# Mutating a minibinder against a DUF309 protein

The target is a DUF309 domain-containing protein from Paenibacillaceae.

Target sequence: METFNYPETYVTFLVEFNGTRDYFECHELLEDYWKSHPGDALADTWVGLIQIAVASYHYRRGNSQGAVKMFRKSLERLLPERLEQLGLNGDGLMRIVEAKLSELEQGASFRDIILPILDQRLLDRCMQHCSSRNIIWGAKSPHDEELLHRHKLRDRSDVIEARAAAIAVRKSGGAGSGGPS

Starting binder: MSLEEIIRILRRFYRFKQFLVFELAFTPEEVEEDPGRDGPIYQAIRENYGEELAEEYLEALREYRELLQ

Co-folded model of the target and the binder:
């Protein structure tokens, strides 16, 4: 029985989304992955999941118009069968996002999404991360001003320097015959 | 082009991108595909923060795209 081999970045994304509720970090993780893997067959799916995280960030901050925009964009990108390749309940997630749009139209208060994992192997990997980091799976967003404004507070110098180094190598070498990745 | 110059270009553009996504609610692909002066991002920055910052965005976008060629 052959299954999709889940990238470590994806497992970390799930732990941040369903556990820490750091939706800014969710965006950073999957965007970095998406950008590093051009031509990935799941590119639209990565973008759709990023958009759910960004929508949740905006909703939590009280930006209902931004949340609506992002959730609608996610529905345009996501396909249930591709979400199932990622070990998620594909139809279930689509229904959850549609329900969020309805809640936003009715002016409902923010409530966190729990991404619905079906593959026990994936869930076990997430639980290992939660155990090692003392994270409560399924916890509500904390009342934490730092999380609400994370995008203004996070220093991304390490990401920028790593990407710059990779670009410099590509421009100076032109040929990658000796170096995978 | 030096590593330091590449870092400068990326840092400048990355600060705009984070702001566009998390304050102004642009999607990552809207930023990547932005047509520039005639697009919605320039207009949004100009209306919310003034023409000088909107012009700075255009320069940052241009440098970033040239870097990736």
């Amino acid at each position: 029985m052959e299954t999709f081999n889940y990238p470590e970045t994806y497992v970390t994304f799930l732990v941040e989304f369903n556990g820490t509720r750091d939706y800014f970090e969710c965006h950073e993780l999957l965007e970095d992955y998406w950008k590093s893997h051009p031509g990935d067959a799941l590119a639209d799916t990565w973008v759709g999941l990023i958009q759910i995280a960004v929508a949740s960030y905006h909703y939590r901050r009280g930006n209902s118009q931004g949340a609506v925009k992002m959730f609608r964009k996610s529905l345009e990108r996501l396909l249930p069968e591709r979400l199932e390749q990622l070990g998620l309940n594909g139809d279930g997630l689509m229904r959850i996002v549609e329900a969020k749009l309805s809640e936003l139209e009715q002016g409902a208060s923010f409530r966190d999404i729990i991404l619905p994992i079906l593959d026990q192997r994936l869930l076990d990997r997430c639980m290992q991360h939660c155990s090692s980091r003392n994270i409560i799976w399924g916890a509500k967003s904390p009342h934490d001003e730092e999380l609400l404004h994370r995008h203004k507070l996070r220093d991304r110098s390490d990401v920028i320097e790593a990407r710059a180094a990779a670009i410099a190598v590509r421009k100076s070498g032109g040929a990658g015959s000796g170096g995978p990745s | 082009m030096s590593l330091e110059e590449i870092i400068r270009i990326l840092r400048r553009f990355y600060r705009f991108k984070q702001f566009l996504v998390f304050e102004l609610a642009f999607t990552p692909e809207e930023v990547e595909e932005d047509p520039g002066r005639d697009g919605p991002i320039y207009q949004a920055i100009r209306e919310n923060y003034g023409e000088e910052l909107a012009e700075e965005y255009l320069e940052a976008l241009r440098e970033y795209r040239e870097l990736l060629q």

All structures and binding changes here are computed, not measured, and reflect how a structure prediction model rates each variant's interface.

## 1. Position 22

Q: Phe22, on the binder's first helix, nestles among the target's Phe24, His27, Val54, Tyr57 and His151. How does methionine in its place compare with the parent, the best design so far?

A: The mutation is predicted to diminish binding and is dropped. The mutant cannot be placed reliably on the target. A flexible methionine probably fills this largely aromatic pocket less well than a flat ring.

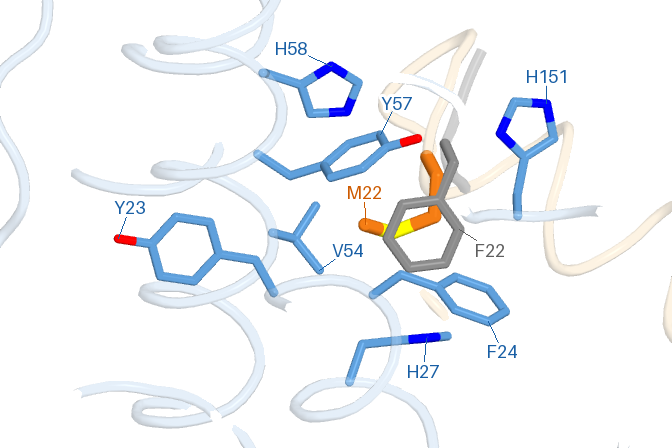
Methionine in place of Phe22 near the target's Phe24, His27 and Tyr57, with the old side chain gray, the new one orange and target residues blue. These views use one predicted model apiece and draw its polar contacts as dashes; the description keeps to bonds found in a majority of the models.

## 2. Positions 10 and 17

Q: In the same helix, Leu10 touches the target's Arg163, Ala164 and Ile167, while Lys17 forms a salt bridge with target Glu31 close to the like-charged Lys35. What follows from isoleucine in place of Leu10 and glutamate in place of Lys17?

A: Predicted binding holds steady, and the parent stays. Ile10 trades the target's Ile167 for Ile160. Glu17 pairs with Lys35 but sits near Glu31, so reversing the charge seems to exchange one attraction and repulsion for another.

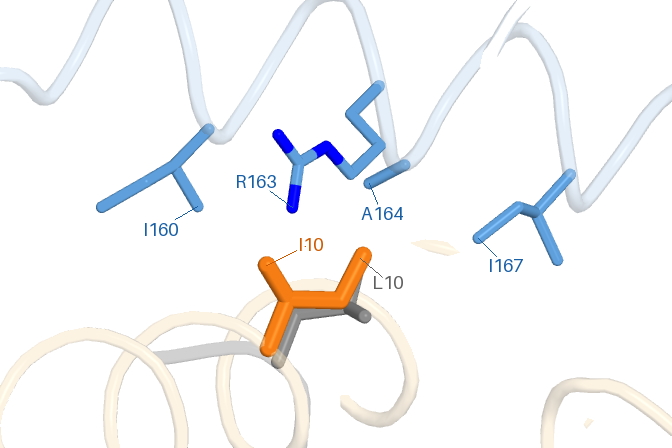
Isoleucine in place of Leu10, with the target's Ile160, Arg163, Ala164 and Ile167.

## 3. Position 17

Q: What about arginine in place of Lys17, beside the target's Glu31 and Lys35?

A: No real change in binding is predicted, so lysine remains. Arginine carries the same charge, keeping both the bridge to Glu31 and the awkward proximity to Lys35.

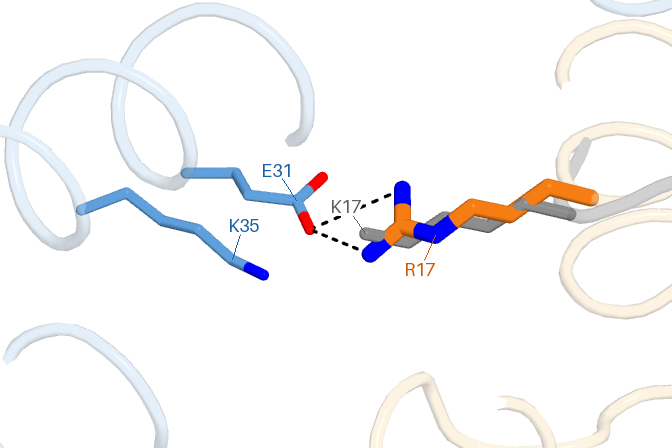
Arginine in place of Lys17, with the target's Glu31 and Lys35.

## 4. Position 25

Q: Ala25, in the loop after the binder's first helix, rests against target His58 and hydrogen-bonds through its backbone to target Lys69. What does arginine in its place do?

A: Arginine is predicted to diminish binding and is not kept. No dependable complex emerges. The long, positive side chain may be too bulky here, or repelled by nearby target residues such as Lys69.

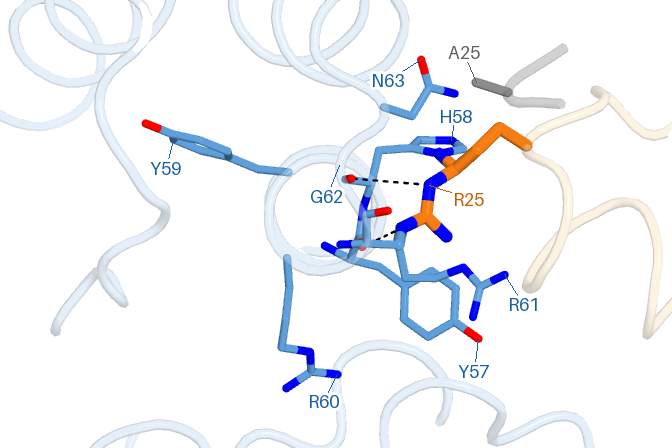
Arginine in place of Ala25, with the target's Tyr57 through Asn63.

## 5. Positions 23 and 69

Q: The binder's Glu23 bridges to the target's Arg61 and Lys152 and hydrogen-bonds to His151, while the backbone of its terminal Gln69 bonds to target Lys171. How do aspartate in place of Glu23 and arginine in place of Gln69 fare?

A: The pair leaves predicted binding about level, and neither is adopted. Asp23 preserves glutamate's interactions, suggesting that charge matters more than length. Arg69 only grazes Lys171.

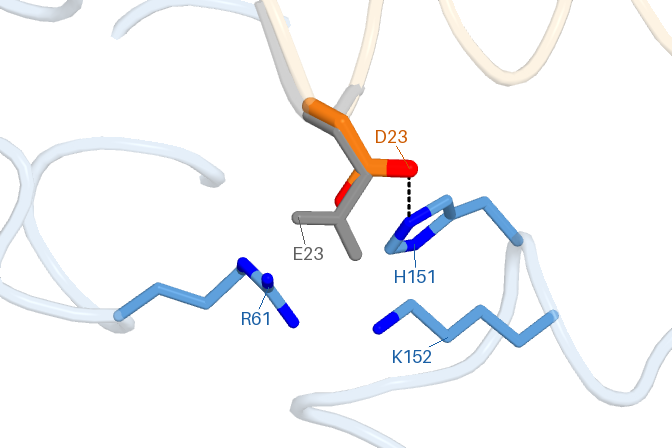
Aspartate in place of Glu23, with the target's Arg61, His151 and Lys152.

## 6. Positions 17 and 27

Q: Lys17 pairs with target Glu31, and the binder's loop residue Thr27 lies against the target's Met70 and Lys73. What comes of histidine in place of Lys17 and glutamine in place of Thr27?

A: Binding is predicted to stay much the same, and the parent stands. His17 hydrogen-bonds to Glu31. Gln27 keeps threonine's contacts and adds hydrogen bonds to target Gln51 and the Lys69 backbone. Both sites appear to accept these polar alternatives.

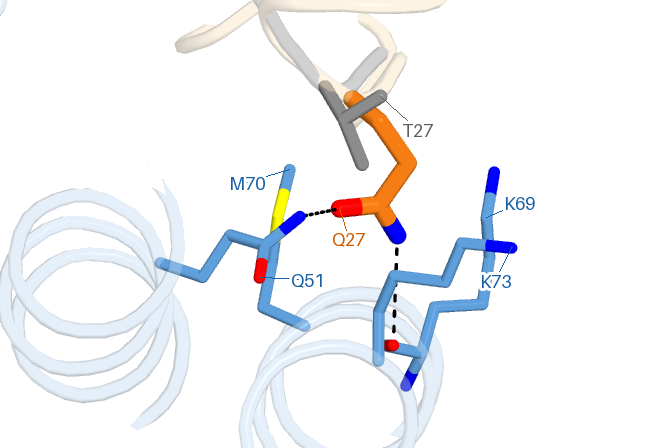
Glutamine in place of Thr27, with the target's Gln51, Lys69, Met70 and Lys73.

## 7. Positions 11 and 23

Q: The binder's Arg11 touches target Ile160, and Glu23 pairs with the target's Arg61 and Lys152. What happens with glutamine in place of Arg11 and arginine in place of Glu23?

A: Together they are predicted to diminish binding, and both are discarded. The binding arrangement becomes uncertain. Putting a positive charge beside Arg61 and Lys152 is the likelier culprit, though neither mutation is tested alone.

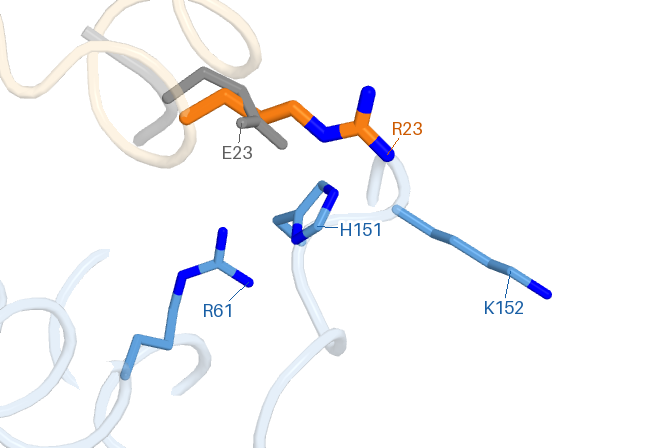
Arginine in place of Glu23, with the target's Arg61, His151 and Lys152.

## 8. Positions 21 and 32

Q: Val21 touches target Val54 and bonds through its backbone to His58, while Glu32, on the binder's second helix, bridges to target Lys35. What is the effect of lysine in place of Val21 and histidine in place of Glu32?

A: This mutant is predicted to boost binding and becomes the parent. Lys21 keeps the backbone bond, hydrogen-bonds to target His27 and takes over the Glu31 salt bridge from Lys17. His32 touches target Pro180. Elsewhere, binder Arg11 gains a bridge to Glu161, while binder Glu29 loses one to Arg77. Lysine's reach to polar partners may help, but the credit belongs to the pair.

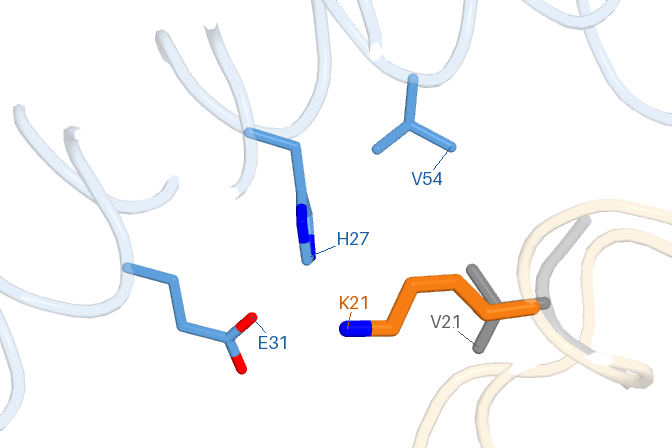
Lysine in place of Val21, with the target's His27, Glu31 and Val54.

## 9. Positions 17 and 21

Q: Lys17 now bonds to the backbone of target Ser181, and Lys21 engages the target's His27, Glu31 and His58. How do glutamine in place of Lys17 and valine in place of Lys21 perform?

A: The combination is predicted to diminish binding, so both lysines stay. Without a trustworthy complex to inspect, one guess is that Glu31 is left short of a partner: earlier mutants tolerating a change at 17 had a different background, with Glu32 still present. The two mutations' effects cannot be separated.

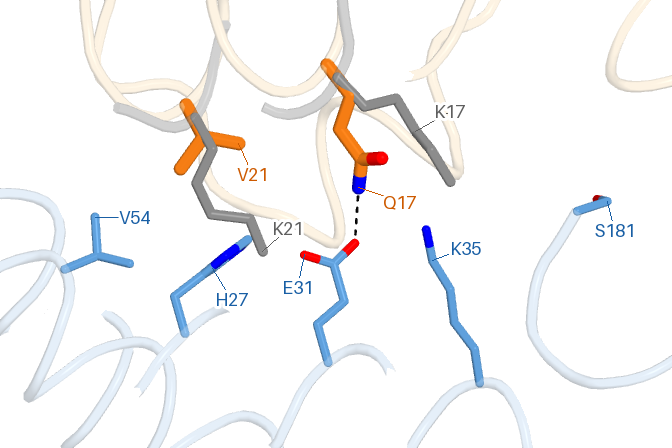
Valine in place of Lys21 and glutamine in place of Lys17, with the target's His27, Glu31, Lys35, Val54 and Ser181.

## 10. Position 28

Q: Pro28, at the start of the binder's second helix, makes no consistent target contact. What does valine in its place do?

A: Valine is predicted to boost binding greatly and is carried forward. It settles against the target's Glu31, Trp34 and Ile50, while binder Leu10 picks up Ile160. The branched side chain probably covers a hydrophobic patch that proline left unused.

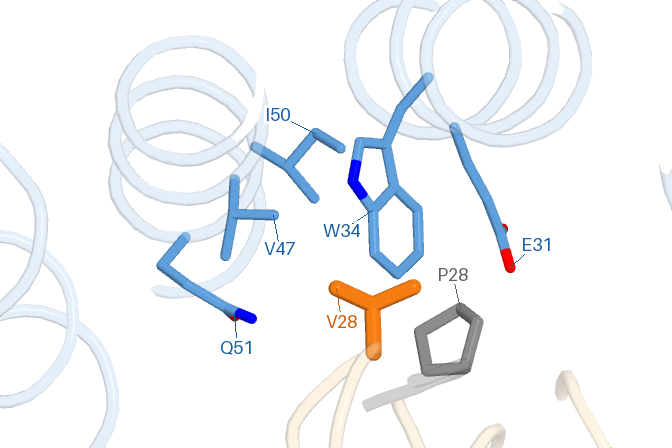
Valine in place of Pro28, with the old binder laid onto the new pose, near the target's Glu31, Trp34, Val47, Ile50 and Gln51.

## 11. Position 32

Q: The parent's His32 now leans on target Trp34. How does leucine in its place fare?

A: Binding is predicted to diminish sharply, and histidine is retained. Leu32 finds no lasting contact, and the binder's Thr27 and Val28 lose Gln51 and Ile50, respectively. Histidine's ring against tryptophan may help seat this part of the binder.

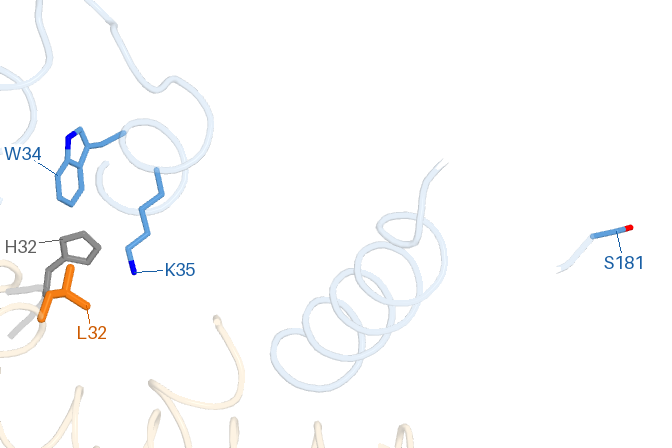
Leucine in place of His32, with the target's Trp34, Lys35 and Ser181.

## 12. Position 11

Q: The binder's Arg11 forms a salt bridge with target Glu161. What about histidine in its place?

A: The prediction is for essentially unchanged binding, so arginine stays. His11 gives up the bridge and touches target Ile160, suggesting that this charge pair is replaceable.

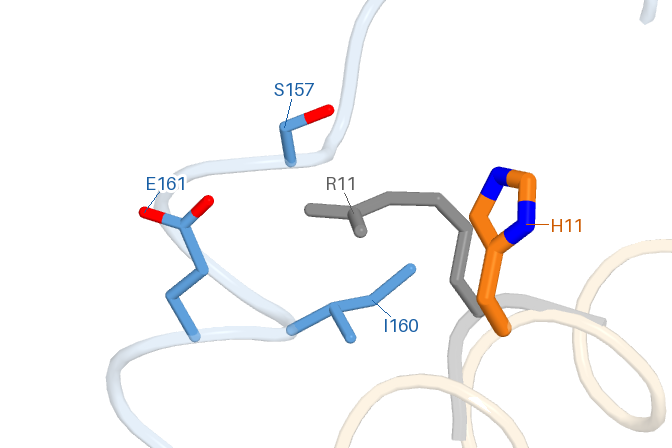
Histidine in place of Arg11, with the target's Ser157, Ile160 and Glu161.

## 13. Position 13

Q: Phe13, on the binder's first helix, has no regular contact with the target. What follows from tryptophan in its place?

A: The mutation is predicted to boost binding, giving a new parent. Trp13 also stays clear of the target, although binder Tyr14 now rests against Glu28 and Lys17 regains its bridge to Glu31. Direct contacts do not explain the gain; the larger ring may steady the helix.

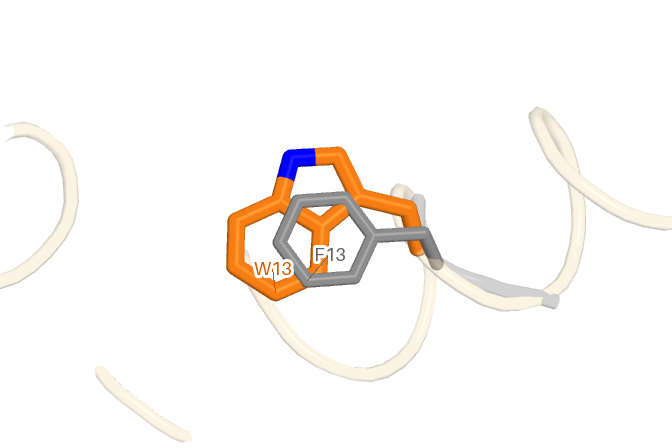
Tryptophan in place of Phe13, with no target residue close enough to be drawn.

## 14. Position 27

Q: The binder's Thr27 now touches the target's Gln51, Met70 and Lys73. What does valine in its place do?

A: It is predicted to diminish binding substantially and is set aside. Val27 keeps Met70 and Lys73 but loses Gln51, and some first-helix contacts slip. Valine resembles threonine in shape but lacks its hydroxyl. Since glutamine was tolerated in an earlier double mutant, polarity seems to matter here.

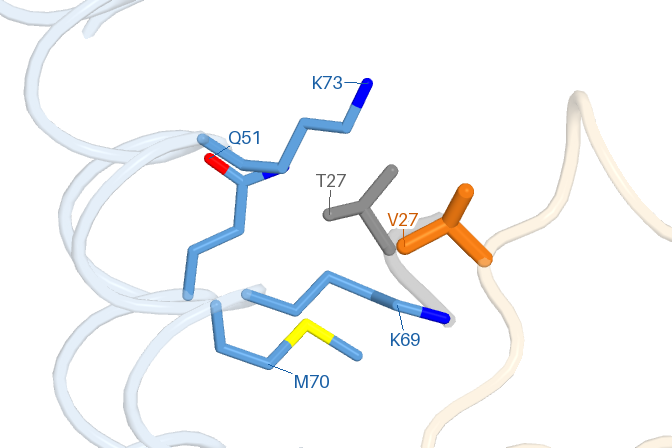
Valine in place of Thr27, with the target's Gln51, Lys69, Met70 and Lys73.

## 15. Position 26

Q: Phe26, in the same binder loop, only brushes the target's Lys69 and Met70. How does leucine in its place compare?

A: This mutant is predicted to diminish binding markedly, so phenylalanine remains. Leu26 makes equally faint contact, but the binder's Thr27, Val28 and Glu29 lose Gln51, Ile50 and Trp34, respectively. The ring may support the loop shape that positions these neighbours.

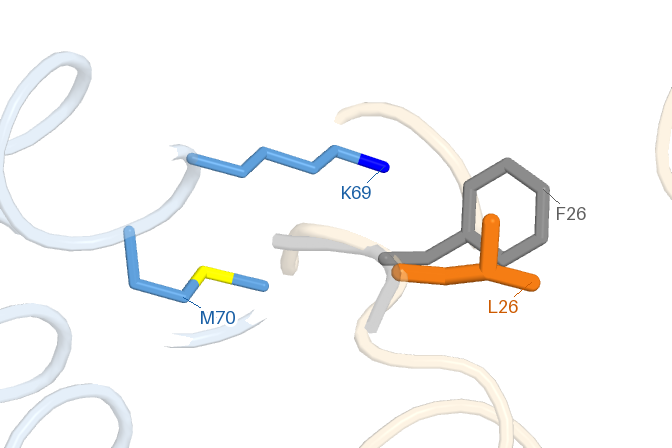
Leucine in place of Phe26, with the target's Lys69 and Met70.

## The best design

The best design is mutant 13, with tryptophan in place of Phe13, lysine in place of Val21, valine in place of Pro28 and histidine in place of Glu32. Its interface is confidently modelled, and together these mutations are predicted to boost binding greatly over the start.

Final binder: MSLEEIIRILRRWYRFKQFLKFELAFTVEEVHEDPGRDGPIYQAIRENYGEELAEEYLEALREYRELLQ

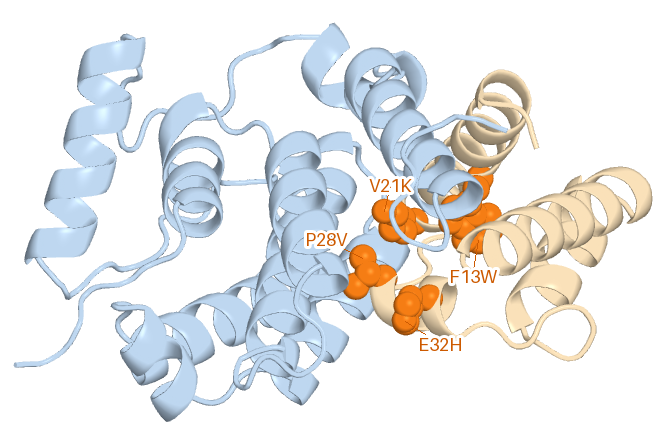
The whole final complex, with the target pale blue, the binder pale orange and side chains that differ from the start as orange spheres.

## What this target wants

The predictions favor an aromatic ring at binder position 22 for the pocket around target Phe24 and Tyr57, valine at 28 against Trp34 and Ile50, and histidine at 32 beside Trp34. The binder's hydrophobic Leu3, Ile6, Ile7 and Leu10 line the target helix around Ala164, though only Leu10 is varied.

Among the other binder contacts, they favor a small residue at 25, a polar one at 27 and an acid at 23 facing target Lys152. Lysine at 21 suits target Glu31, although it is only tested alongside other mutations. Tryptophan at 13 and phenylalanine at 26 seem to help indirectly, while 11 and 17 allow some variety.

The predictions advise against methionine at 22, arginine at 25, leucine at 26 or 32, valine at 27 and, less certainly, a positive charge at 23.